The starting design is a 90-residue minibinder with four helices, set against a C4-dicarboxylate ABC transporter substrate-binding protein from Bacillales.

Target sequence: MKRFKKWGASLISVSLLVLMTTACGGGATNTSSQPAPSQPGDAAPSTDAAKPTYNFKLAHITPPTHMWHLAAEKFRDELDQRSGGRMKLEIYPSSQLGTEADMVQQIASGSVDFGFITAAYLSSRAPSYAAWLAPYAFKDLDEANKARKEEVSKKILGTLEEQGLIGLDYFFAGQRVMLFKDKEVLKPEDMVGLKLRVPPSPPLTDFYKSAGAATEGLPLPEVYSAVQTGVIDGMDMDLDAAISNKYYEVVKYGAVTNHMVWPAVAMASKVNFDKMPEEDKQIIREAIDAAANFSATTRAGQEEEFKKTLSDNGMKIYEIDSKLFEPYMKQFDEKYGPTDPLIKEFLDTFRK

Starting design: SKQPPKEVIKAFVADVLEQVKDVKTVEEFYEFMQELSEVMAKHMSSMRTMILIVNRVVEAYAANQGIEDSNELLKESVKMLLKARRKAQQ

Predicted complex (target, then binder):
């Protein structure tokens, strides 16, 4: 508190009146200070007059309070800093540019430059992306963050180039958990007869159906109402989305299974990306790598507080032993491993 | 509960980044981050803005100290921020 005591008064006084006090001559803050490591765009001199400028668009499906929006903001800041102000990014959250299918079509055509698109959706277009749906492949997000850099994970990113899409890196929403309206589910057998919302994906559908649950592939905007009215009994979800969508208002139990990591892929428009100089492609790859590392590390640091937040909002949150799900891990490996060489390589790399 | 204007946030960040240059040890850094987290949690409403500030300060400290892998510094600083936010909301 002592280091920043002068800011306590300045930050309080900045309600609607701060614009007026700033105009009256910011004597309260001494805004002429020059932070060396934080200069946006000014750290890179603009002596390269021939270099292009960019006004990029990025689309994603989650609210502005979700990790994917924070990750997009980090990517924007990294682009600006690394390009010396030449690369600007406009972010379109909350499915503002349509469904994931709509976003992919806009990215492929070049009307949108980037999108965060779930691996689950992408597996409908390139089967290799289903590798990321392998149950319990990773203990935590730190392992997933290391795994995104492995050769097999990079190979999967390249599998949609014929469709006009370049995969740049992986952005994790978190790990999947199970949320239930009225039933305390402690083991797979407790899900018999329940109807659960899951993201529309064959590996997730297989996972829940094997436990005796029915599944619904409702889009996110429909989930709150469907649980509230009892059309569904629960959902497969990440903790961040559970908080940001306020699902704690309509579910009582959170079984912390951590059964899958949940990546979005930063997809780039091949048409737009291929036109860029190699220097600019490299800036984008470095900015996205920095944003991916930041995102995964930050999200890992949030896990305990997010559980507390859900508990403080009236949910019973409890841990689930992964051994209860061992048959479902084997089911995935046997069904999907032989179908795609990259899925097989992924399993061989990360199951041990 | 209102977010300060962007220009005030920029001036705040500039001062924080200047002050962190004088932090020499990891123990001093975590003390610095605890104080930073408490000020931000009291006066800012945007968790994304606060996390981005934390990340930028972690990166600056790591650069000043020649630390190549700052992931543990970031993870621990995020935990401090979230704890300070919870305390400020009590």

Binder helices 1 and 2 gather around the target's N-terminal segment, notably Phe4 and Trp7. Helices 3 and 4 lie against a second target patch, where Leu70 and Phe294 sit among charged side chains. Every structure and outcome here is computed, and none comes from a binding measurement. Each step mutates the current lead, initially the starting design, and is compared with it.

## Step 1: Phe12 to Met

What happens when Phe12 in binder helix 1 becomes Met?

Prediction: Computed binding goes down sharply, and the mutation is dropped. Met still touches the target's Trp7, as Phe did, but the binder shifts its pose. A flexible chain probably supports this packing less well than a flat, rigid ring.

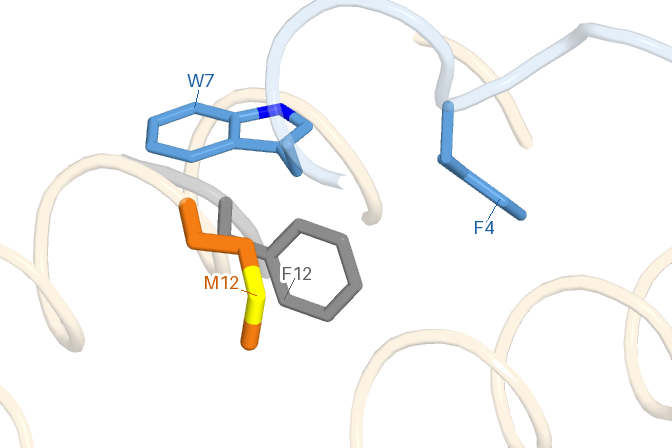
Phe12 to Met beside target Phe4 and Trp7, with the old side chain gray, the new one orange and target residues blue. Each close-up shows one of several predicted models, with close polar atoms joined by dashes; the description keeps to bonds found in a majority of the models.

## Step 2: Leu82 to Gly

How does the design respond to Leu82 to Gly in helix 4?

Prediction: It is predicted to bind more tightly and becomes the current lead. Leu rested against target Gln302 and Glu305, whereas Gly only grazes Glu305. Binder Val78 now reaches target Gly301, and binder Lys83 meets Glu305, though helix 3 loses some contacts. Removing a bulky hydrophobic group from this polar surface may let helix 4 settle better.

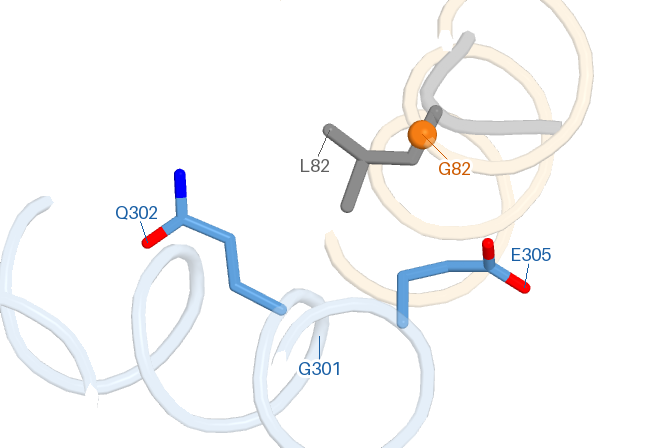
Leu82 to Gly, with target Gly301, Gln302 and Glu305.

## Step 3: Val13 to Ala and Val39 to Phe

What follows from pairing Val13 to Ala in helix 1 with Val39 to Phe in helix 2?

Prediction: Predicted affinity is higher, and both mutations are carried forward. Position 13 has no lasting target contact in either form. At 39, Val touched target Phe4, and Phe extends to Trp7 as well. Fuller hydrophobic packing is a plausible cause, but neither mutation is tested alone.

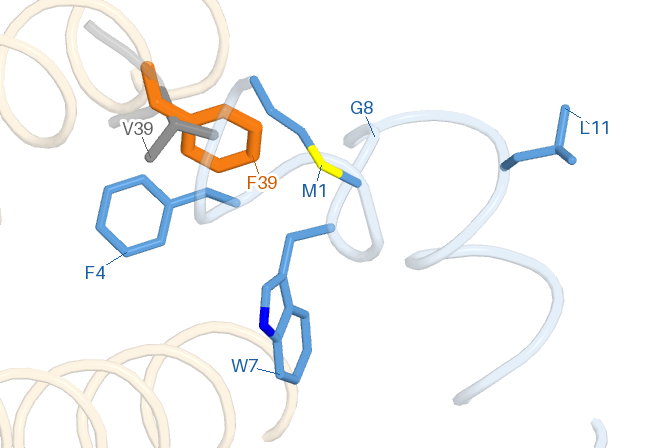
Val39 to Phe, with target Phe4, Trp7, Gly8 and Leu11.

## Step 4: Ala11 to Arg

Does Ala11 to Arg in helix 1 make a difference?

Prediction: Computed binding stays about level, so Ala remains. Both side chains lie against the target's Trp7, and the added charge finds no salt-bridge partner on the target.

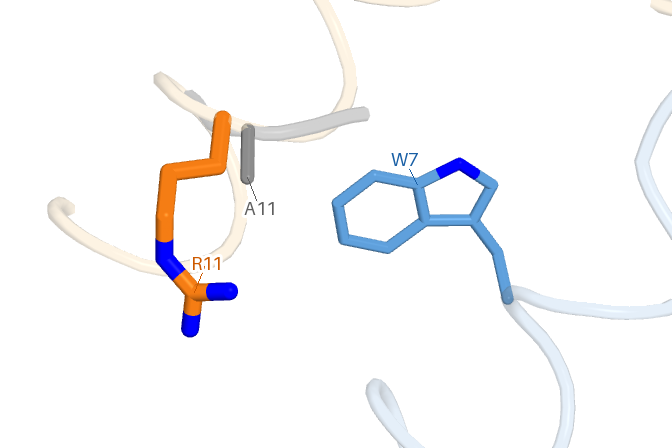
Ala11 to Arg, with target Trp7.

## Step 5: Lys75 to Glu

What does reversing a charge in helix 4, Lys75 to Glu, do?

Prediction: The variant is predicted to bind far more weakly and is set aside. Lys formed a salt bridge with target Asp142 and lay against Ala300 and Gly301. Glu touches target Asn293 instead, the pose moves, and binder Arg48 loses its salt bridge to target Glu73. This suggests that a positive charge facing Asp142 helps hold the binder in place.

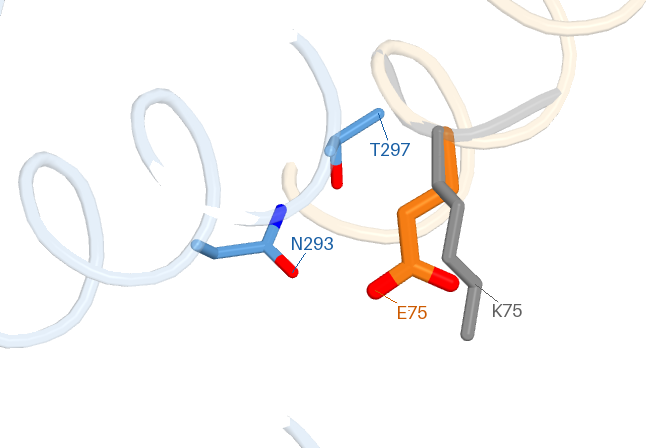
Lys75 to Glu, with target Asn293 and Thr297 and the old binder laid onto the new pose.

## Step 6: Arg48 to Asn

How does Arg48 to Asn in helix 3 fare?

Prediction: Computed binding goes up, making this the current lead. Asn keeps Arg's hydrogen bond to the backbone of target Pro64 and its contact with Leu70. It lets go of target His69 and trades the Glu73 salt bridge for a hydrogen bond. A short polar side chain may serve these partners with less crowding or less loss of flexibility.

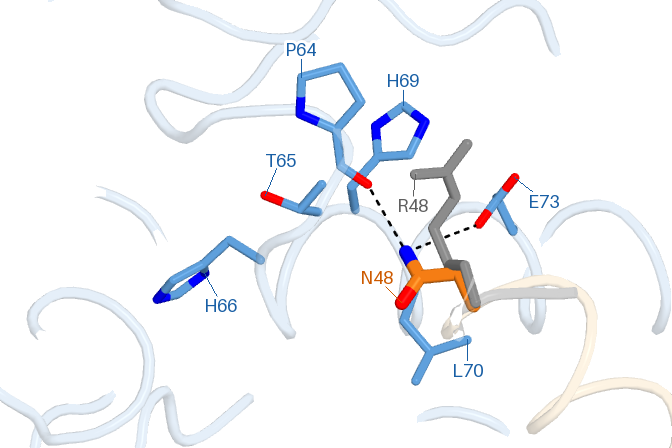
Arg48 to Asn, with target Pro64, His69, Leu70 and Glu73.

## Step 7: Glu35 to Asp and Arg86 to Gln

What comes of Glu35 to Asp in helix 2 together with Arg86 to Gln in helix 4?

Prediction: Predicted affinity is about the same, and neither is kept. Asp retains the salt bridge to target Arg3 and touches Trp7 instead of Met1. Gln gives up Arg's salt bridges to target Glu305 and Asp312, but hydrogen-bonds to Thr309 and the Glu305 backbone. It also removes a positive charge near target Lys308, so gains and losses may cancel.

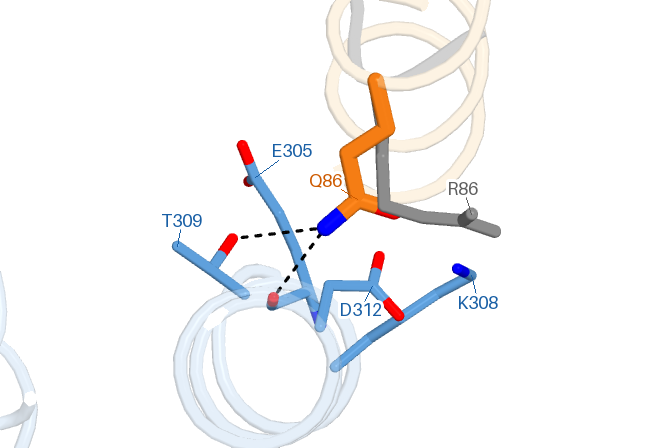
Arg86 to Gln, with target Glu305, Lys308, Thr309 and Asp312.

## Step 8: Phe32 to Tyr

Does adding a hydroxyl in helix 2, Phe32 to Tyr, matter?

Prediction: Computed binding hardly moves, and Phe stays. Either ring sits against target Arg3 and Phe4, and the hydroxyl adds no hydrogen bond to the target.

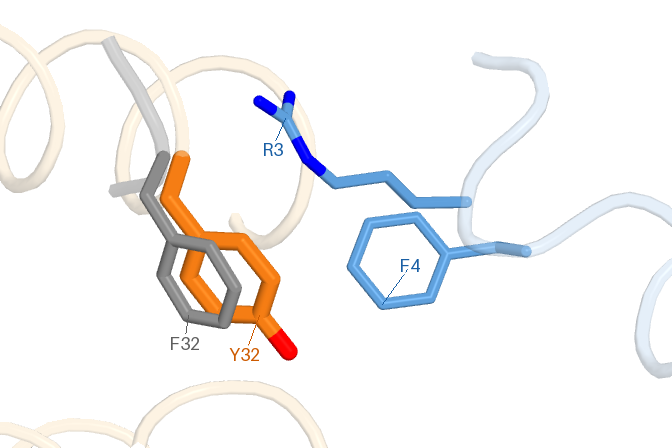
Phe32 to Tyr, with target Arg3 and Phe4.

## Step 9: Glu35 to Tyr and Leu36 to Trp

What is the effect of Glu35 to Tyr with Leu36 to Trp, both in helix 2?

Prediction: The design is predicted to bind about as tightly, and the current lead stands. Tyr exchanges Glu's contacts with target Met1 and Arg3, salt bridge included, for packing against Phe4, Trp7 and Gly8. Trp meets target Trp7 and Val14, where Leu met Phe4. The pose shifts, and the new packing appears only to replace what is lost.

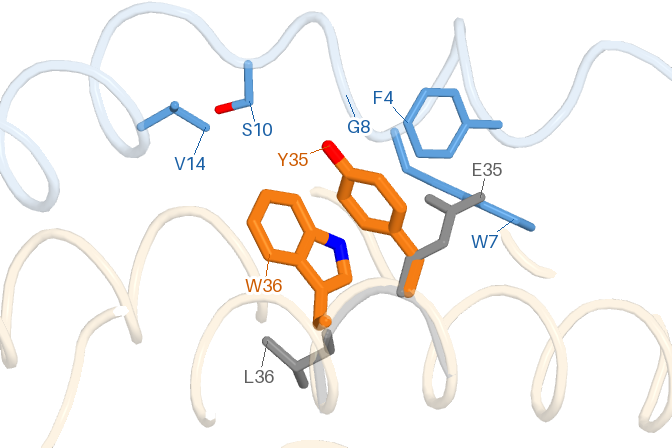
Glu35 to Tyr and Leu36 to Trp, with target Phe4, Trp7, Gly8 and Val14 and the old binder laid onto the new pose.

## Step 10: Phe39 to Ile

What happens with Phe39 to Ile in helix 2?

Prediction: Predicted affinity is essentially unchanged, so Phe is retained. Ile still reaches target Phe4, Trp7 and Gly8. It misses Leu11, which binder Phe12 picks up. This position seems to need hydrophobic reach more than an aromatic ring.

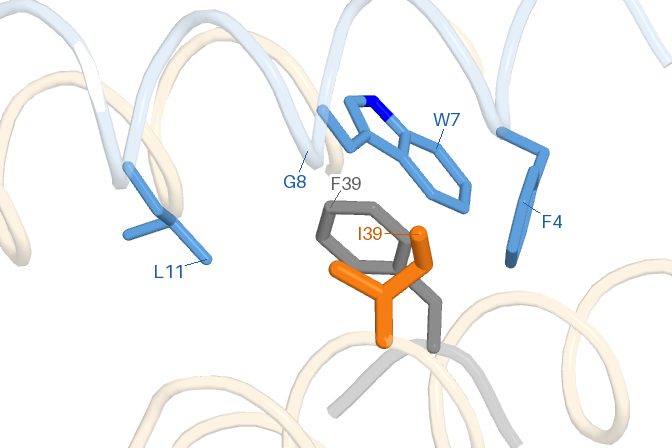
Phe39 to Ile, with target Phe4, Trp7, Gly8 and Leu11.

## Step 11: Leu52 to Phe and Leu74 to Lys

How do Leu52 to Phe in helix 3 and Leu74 to Lys in helix 4 work together?

Prediction: Computed binding goes down steeply, and both are discarded. Phe keeps Leu52's target partners, Leu70, Glu73, Lys74 and Phe294. Binder Leu74 packed against target Phe294 and Thr297, but Lys merely brushes Asn293 and Thr297. Swapping that hydrophobic contact for a charge is the likelier cause, though crowding by the new ring cannot be excluded.

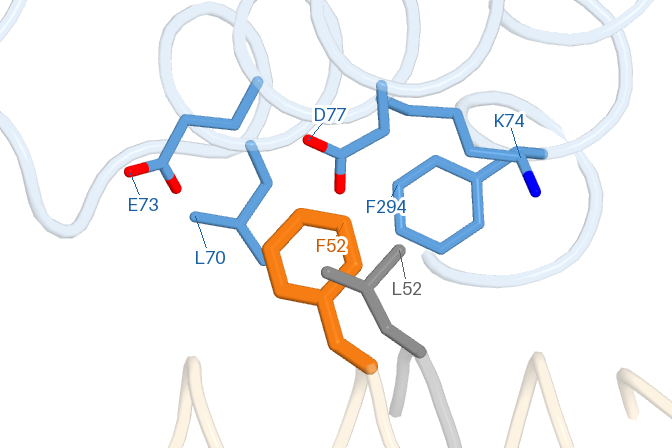
Leu52 to Phe, with target Leu70, Glu73, Lys74 and Phe294.

## Step 12: Ala11 to Val

What does Ala11 to Val in helix 1 bring?

Prediction: Computed binding holds roughly steady, and Val is not adopted. The contact moves from target Trp7 to Val14, while binder Asp15 loses its salt bridge to target Lys6. With Arg also tolerated, position 11 looks permissive.

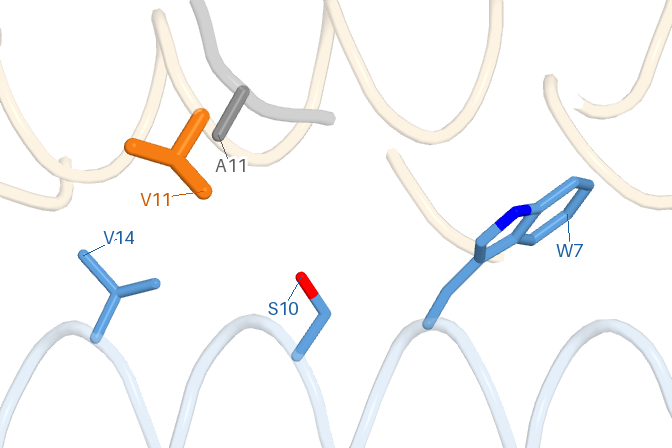
Ala11 to Val, with target Trp7, Ser10 and Val14.

## Step 13: Lys83 to Tyr

How does helix 4 take Lys83 to Tyr?

Prediction: Predicted affinity is much as before, leaving Lys in place. Tyr leans on target Glu305 just as Lys did. Lys made no salt bridge there, which may explain why its charge is dispensable.

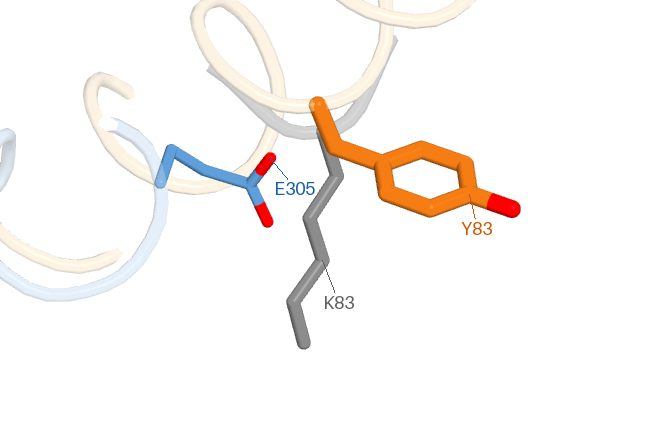
Lys83 to Tyr, with target Glu305.

## Step 14: Glu35 to Asp and Lys83 to Ser

What results from shortening two side chains, Glu35 to Asp and Lys83 to Ser?

Prediction: Computed binding shows no clear change, and the pair is not kept. Asp preserves the salt bridge to target Arg3 but loses the packing against Met1 and Arg3. Ser scarcely reaches target Glu305. The surrendered contacts apparently contribute little.

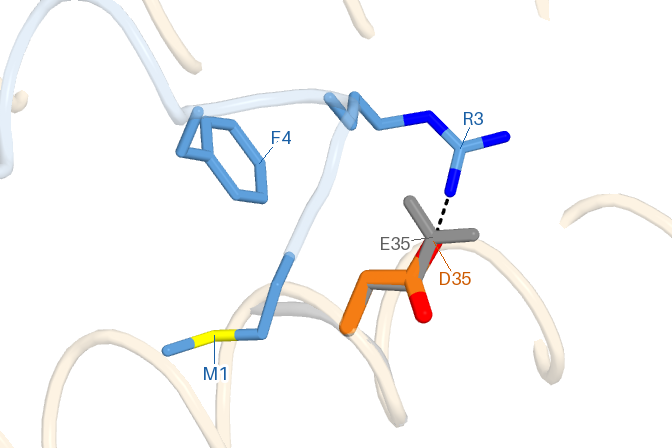
Glu35 to Asp, with target Met1, Arg3 and Phe4.

## Step 15: Lys83 to Arg

Does Lys83 to Arg in helix 4 alter anything?

Prediction: The variant is predicted to bind about equally well, so the current lead remains. Arg, like Lys, touches target Glu305 without forming a salt bridge.

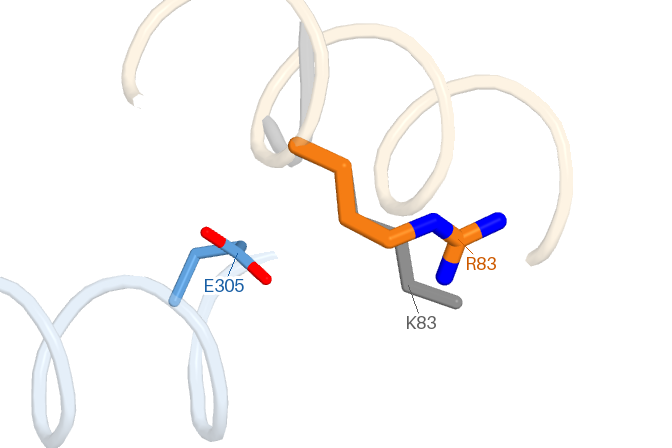
Lys83 to Arg, with target Glu305.

## What this target wants

The best design is the one from step 6, carrying Val13 to Ala, Val39 to Phe, Arg48 to Asn and Leu82 to Gly. Its modelled interface is confident, and its predicted affinity is far higher than the starting design's.

Final design: SKQPPKEVIKAFAADVLEQVKDVKTVEEFYEFMQELSEFMAKHMSSMNTMILIVNRVVEAYAANQGIEDSNELLKESVKMLGKARRKAQQ

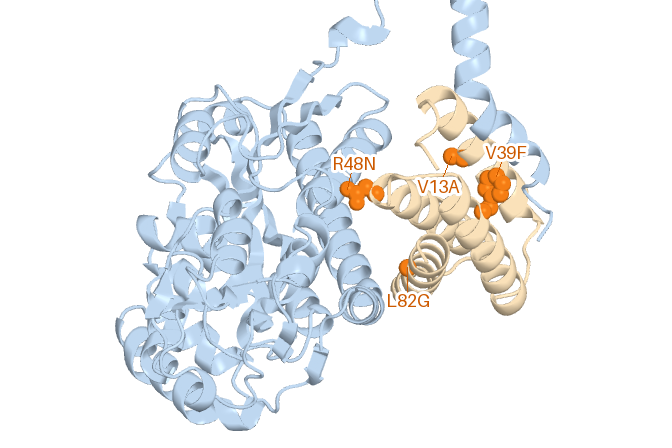
The whole final complex, with the target pale blue, the binder pale orange and side chains that differ from the start as orange spheres.

Around target Phe4 and Trp7, the predictions favor a hydrophobic binder surface: Phe rather than Met at 12, Phe or Ile at 39, and Phe or Tyr at 32. Around target Leu70 and Phe294, they favor keeping binder Leu52 and Leu74, although these are tested only together. They also favor Lys at binder position 75 facing target Asp142, the short polar Asn at 48 near target Pro64 and Glu73, and Gly over Leu at 82.

Binder positions 11 and 83 accept varied side chains without predicted gain, as do 35, 36 and 86 in the pairs tried. The changes to avoid, by these predictions, are Met at 12, a negative charge at 75, and Phe at 52 combined with Lys at 74.